# A nanobody against an electron transfer flavoprotein domain

A tyrosine is the only aromatic residue in this binding site, which spans a helix, a strand and nearby loops. The target is a Pseudomonadota protein containing an electron transfer flavoprotein alpha/beta-subunit N-terminal domain.

Target sequence: MKKQILVIAKCNKVEALRVGVGLTLLNDAVQIDVLGGIEDSPEIREQLEVVDFAEIPYALLDESASAYSRLAADVLRADVVYVI

Starting nanobody: QVQLQESGGGLVQPGGSLRLSCAASGDVSSIFTMGWYRQSPGKQRELVATITFTGRTEHVYSVKGRFTISRENAKNAWYLQMNSLKPEDTGVYYCHARLLSLRESWGQGTQVTVSS

All structures and binding effects here are computed and still await experimental testing. Numbering is sequential along each chain and follows no antibody scheme. Each trial edits the template, the best design so far.

## CDR3 and CDR1 at the target strand

Problem 1. Predict the direction in which R98→Q + L102→F shifts affinity.

Solution. Downward; predicted affinity drops. In the template's CDR3, R98 forms a salt bridge with target D62 and a hydrogen bond with the target L60 backbone, while L102 rests against target G36, G37, L60 and D62. The variant cannot be placed reliably, and either lost charge or added bulk could be responsible.

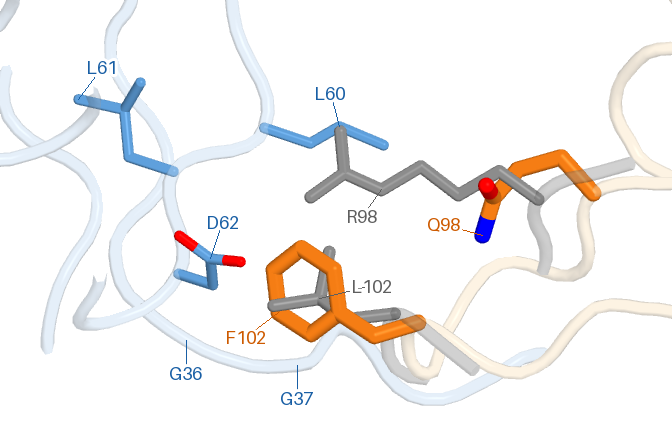
R98→Q + L102→F near target G36, G37, L60, L61 and D62, with old side chains gray, new ones orange and target residues blue. Only one of the repeated predictions is pictured each time, with dashes for its possible hydrogen bonds; the discussion ignores those that don't recur across predictions.

Problem 2. A colleague thinks F32→N binds more poorly than the template. Is that true?

Solution. Yes, binding is predicted to weaken. F32 in CDR1 lies against target L48, Y58 and L60. The variant has no dependable pose, and small, polar asparagine is probably a poor cover for this hydrophobic patch.

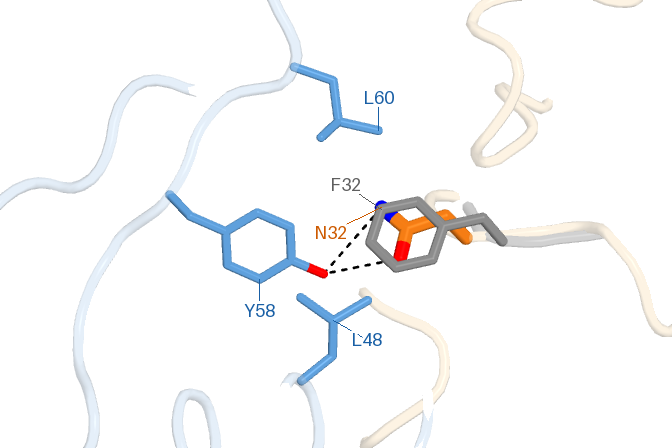
F32→N near target L48, Y58 and L60.

## Around the target helix

Problem 3. Evaluate the effect of S29→N + R56→L on affinity.

Solution. No discernible effect is predicted, so the template stays. Binder position 29 only grazes target R45 either way. In CDR2, leucine still touches target D52 but gives up arginine's salt bridge to it, along with contact with target E55 and a hydrogen bond to the target I56 backbone. Those interactions appear dispensable here.

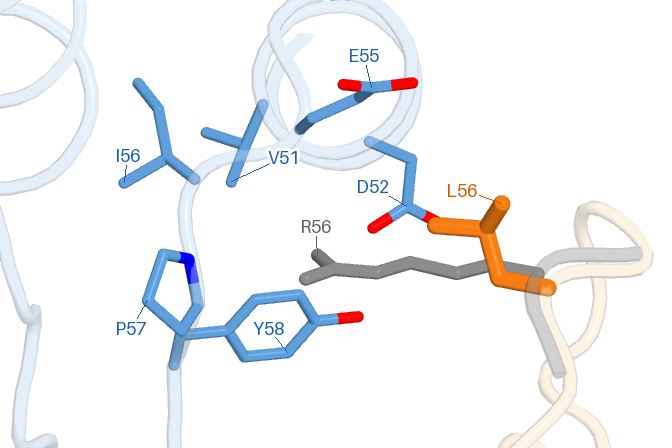
R56→L near target V51, D52, E55, I56, P57 and Y58.

Problem 4. Predict how S29→D + L100→F shifts affinity.

Solution. Upward; predicted affinity rises, and both edits enter the template. D29 gains a backbone hydrogen bond to target R45. F100 keeps the backbone pairing with target I38 and contact with target I38 and D40, but trades target L48 for R45. Elsewhere, binder F53 and R56 lose touch with target E49 and E55, respectively. An acid and an aromatic ring can each suit arginine, so either edit could explain the gain.

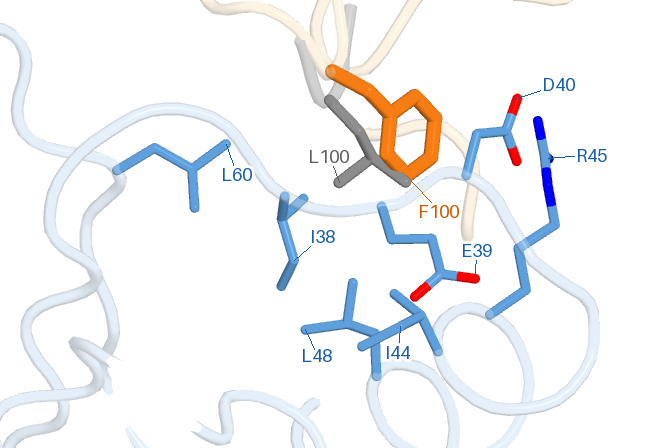
L100→F near target I38, D40, R45 and L48.

## Across the helix and strand

Problem 5. Does D29→L + R98→I bind more poorly than the template, as a colleague suspects?

Solution. Yes, predicted binding is far weaker. The template's D29 hydrogen-bonds to target R45, and its R98 engages target L60 and D62. Hydrophobic replacements plausibly sacrifice charge complementarity, but no trustworthy pose is available to confirm this.

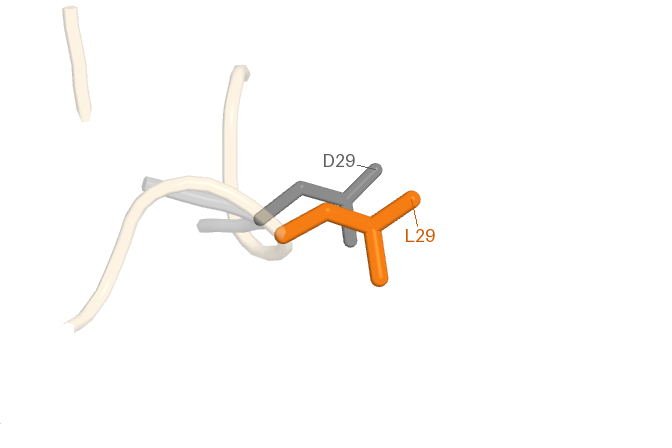
D29→L, with no target residue close enough to draw.

Problem 6. Evaluate the effect of R56→Y + R98→V.

Solution. Computed affinity decreases sharply, and the binder's placement becomes uncertain. These arginines pair with target D52 and D62 in the template. Removing both may leave those acids without partners, though each edit's share is unknown.

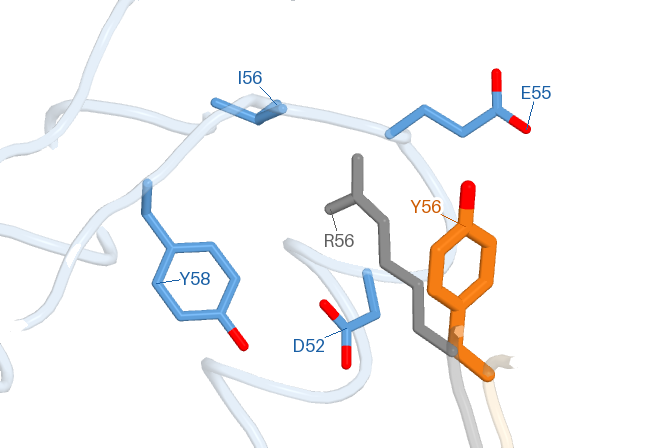
R56→Y near target D52, E55, I56 and Y58.

Problem 7. In which direction does F53→Y shift affinity?

Solution. Downward; affinity is expected to drop. Tyrosine preserves this CDR2 residue's contacts with target R45 and L48 and adds a hydrogen bond to the R45 backbone. The contacts do not explain the loss, although stripping water from a hydroxyl can cost more than a new bond returns.

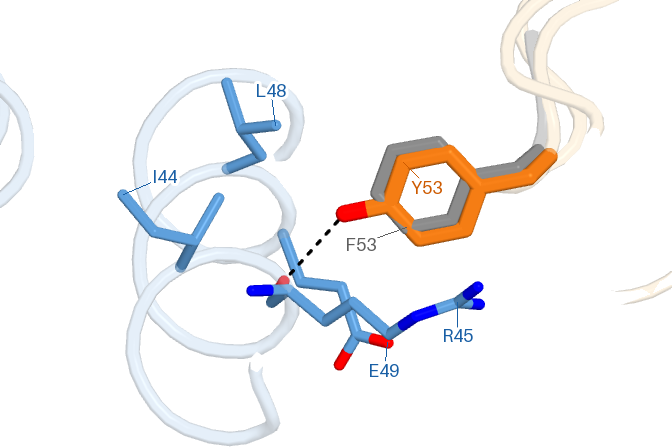
F53→Y near target I44, R45, L48 and E49.

Problem 8. A colleague thinks R98→V alone weakens binding. Do you agree?

Solution. Yes, modelled binding is weaker. Valine makes no lasting contact where arginine reaches target D62 and the L60 backbone, probably because it is short and nonpolar. The drop is smaller than in trial 6, suggesting that R56→Y adds harm there.

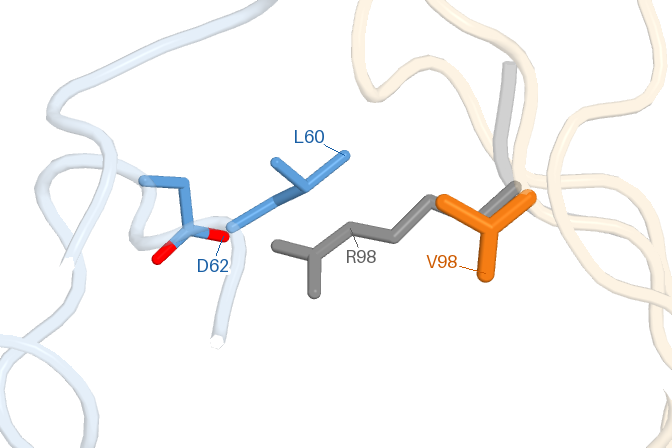
R98→V near target L60 and D62.

## The CDR2 edge and the target's glycine loop

Problem 9. Evaluate the effect of R56→L + L102→Q.

Solution. Predicted affinity decreases greatly, with no reliable bound arrangement. Since R56→L appears tolerated in trial 3, suspicion falls on polar glutamine replacing the leucine beside target G36, G37 and L60. This trial does not isolate it, however.

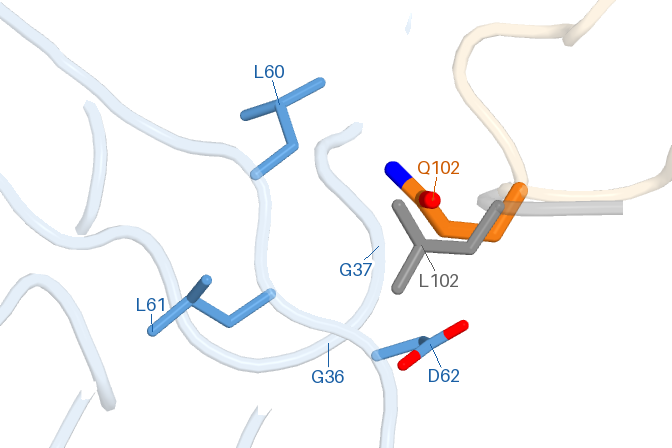
L102→Q near target G36, G37, L60, L61 and D62.

Problem 10. Predict how R56→M + L102→H shifts affinity.

Solution. Downward; computed affinity falls steeply, and the pose is again unresolved. Methionine cannot form the salt bridge to target D52, and histidine is more polar and rigid than the leucine beside the target's glycines. Either or both may matter.

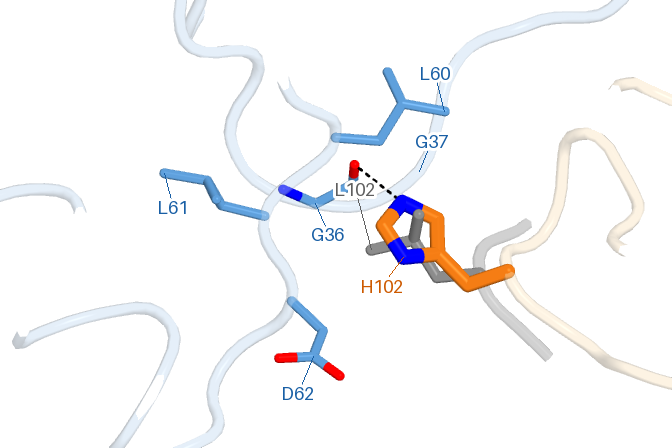
L102→H near target G36, G37, L60, L61 and D62.

Problem 11. Is it true, as a colleague thinks, that T52→V binds more poorly than the template?

Solution. No, it is predicted to bind more strongly, and V52 joins the template. Both side chains only brush target D52 and Y58. Binder T54 gains contact with target L48, while binder R98 loses its salt bridge to target D62, which therefore seems inessential. Replacing a hydroxyl with a methyl may help CDR2 settle, but the contacts give no clear explanation.

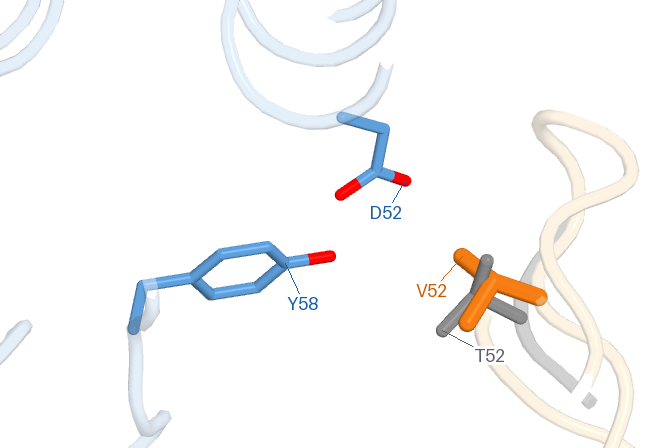
T52→V near target D52 and Y58.

## The binder's aromatic residues

Problem 12. Evaluate the effect of T54→I + F100→L.

Solution. Expected affinity decreases sharply, and no convincing pose emerges. Isoleucine lacks the hydroxyl that T54 can offer target D52, while restoring leucine removes the ring lying against target R45. Leucine is compatible with the starting pose, which casts suspicion on T54→I without proving the case.

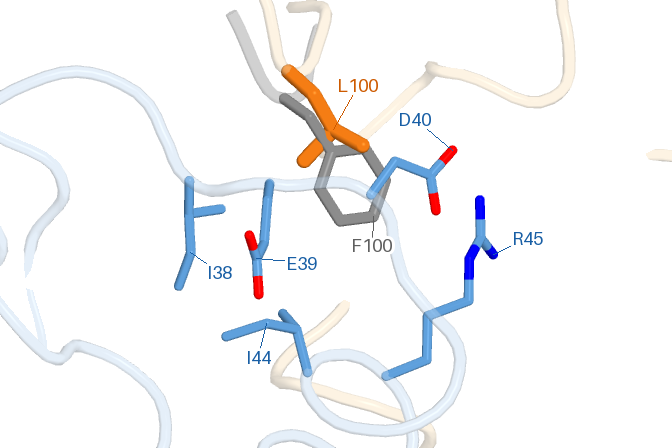
F100→L near target I38, E39, D40, I44 and R45, with the variant laid onto the earlier design's pose.

Problem 13. In which direction does D29→G + F53→W shift affinity?

Solution. Downward; the predicted loss is large. G29 retains the backbone hydrogen bond to target R45, and W53 touches target E49 as well as R45 and L48. However, binder F32 loses target I38 and L48, and binder T54 also loses L48. Tryptophan may crowd its neighbours away, though glycine's flexibility and lack of charge could contribute.

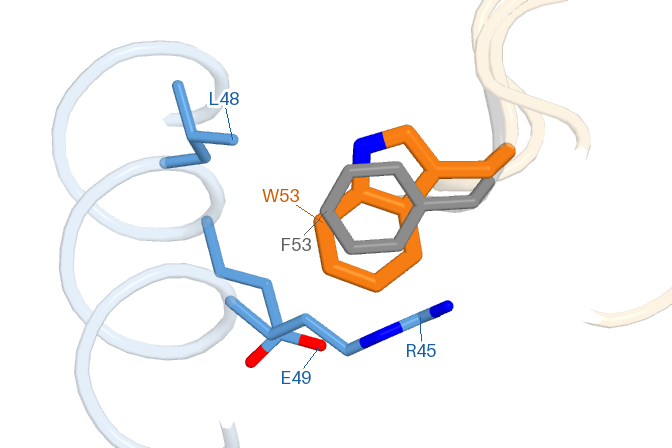
F53→W near target R45, L48 and E49.

Problem 14. A colleague expects F32→L to bind more poorly. What is your opinion?

Solution. The prediction agrees: binding is far weaker. F32 spans target I38, L48, Y58 and L60, whereas leucine reaches only L60. Binder T54 also loses target L48, and binder R98 loses its hydrogen bond to target L60. Together with F32→N, this suggests the patch needs a broad ring as well as hydrophobicity.

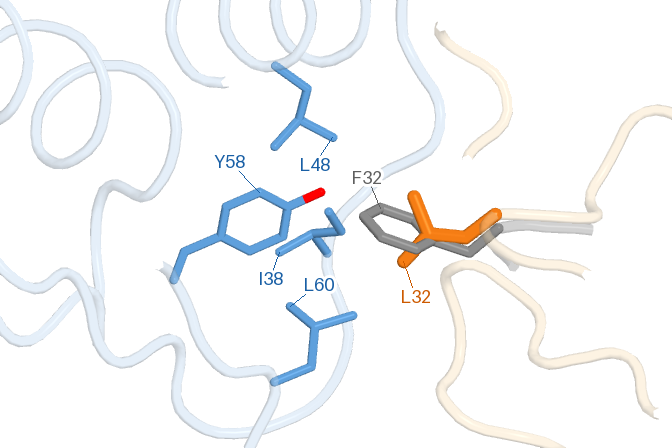
F32→L near target I38, L48, Y58 and L60.

## Along the target loop from G36 to D40

Problem 15. Evaluate the effect of L102→R.

Solution. Modelled affinity decreases. Of leucine's target partners G36, G37, L60 and D62, arginine keeps only G37, forming no salt bridge with D62. The hydrogen bonds from binder R98 to target L60 and binder F100 to target I38 also vanish, suggesting that leucine helps seat CDR3.

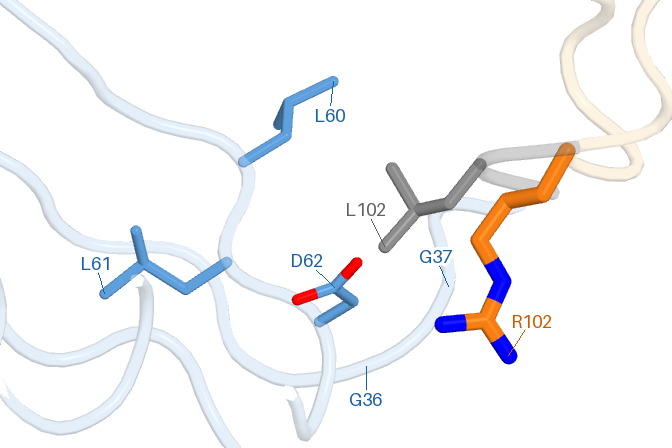
L102→R near target G36, G37, L60, L61 and D62.

Problem 16. Predict how S30→G + L99→S shifts affinity.

Solution. Upward; predicted affinity rises, and both edits are carried forward. Before and after, binder position 30 merely skims target D40, and position 99 has no persistent target contact. Contacts do not explain the gain; a change in loop conformation from either edit is one possibility.

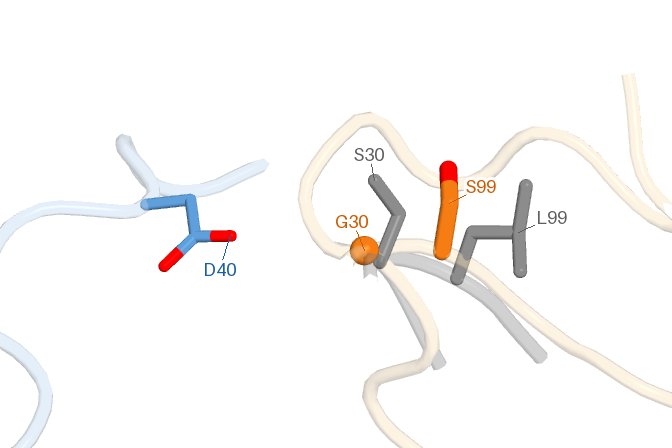
S30→G + L99→S, with target D40 drawn.

Problem 17. Does L102→G bind more poorly than the template, as a colleague believes?

Solution. Yes, computed binding is weaker. Glycine gives up leucine's contacts with target G36, G37, L60 and D62, and binder F100 again loses its backbone pairing with target I38. This supports a role for leucine in holding CDR3 in place.

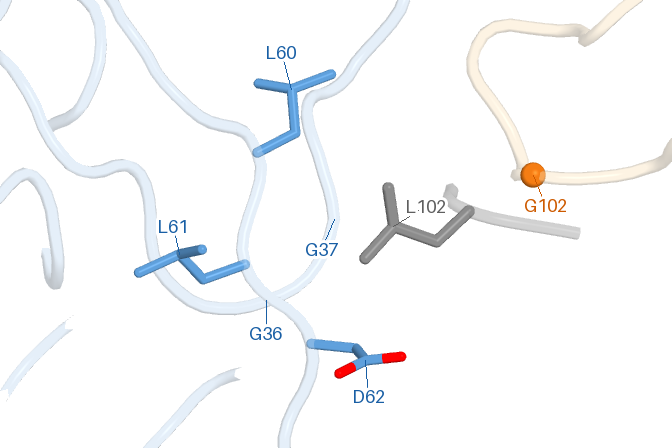
L102→G near target G36, G37, L60, L61 and D62.

## The whole interface

The best design, from trial 16, carries S29→D + S30→G + T52→V + L99→S + L100→F. It is predicted to bind far better than the start, with a confidently modelled interface.

Final sequence: QVQLQESGGGLVQPGGSLRLSCAASGDVDGIFTMGWYRQSPGKQRELVATIVFTGRTEHVYSVKGRFTISRENAKNAWYLQMNSLKPEDTGVYYCHARSFSLRESWGQGTQVTVSS

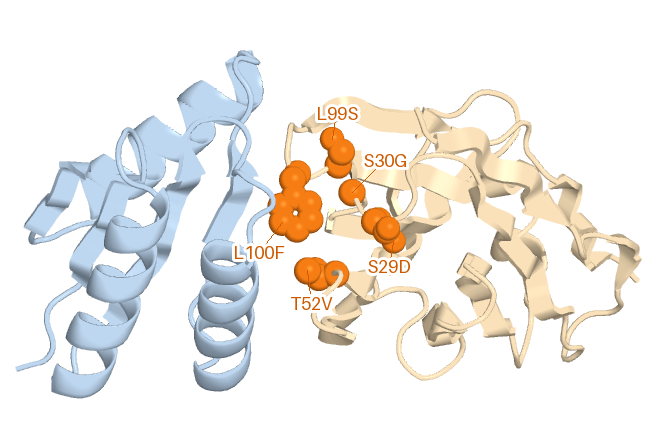
The final complex, with the target pale blue, the binder pale orange and side chains that differ from the start as orange spheres.

The predictions favor a binder with closely fitted hydrophobic residues: F32 over target I38, L48, Y58 and L60, F53 against target R45 and L48, and L102 beside the target's glycines. They favor D29 and F100, introduced together, around target R45, with the F100 backbone paired to target I38. Binder T54 and R56 supply polar partners for target D52, although R56 appears replaceable by leucine in one setting. Binder V52 and the G30 and S99 pair are preferred despite little direct contact.

The predictions argue against shrinking F32, enlarging F53, or making L102 polar, charged or tiny. They also favor keeping R98, since every variant replacing it fares worse, even though it is not among the final design's main contacts.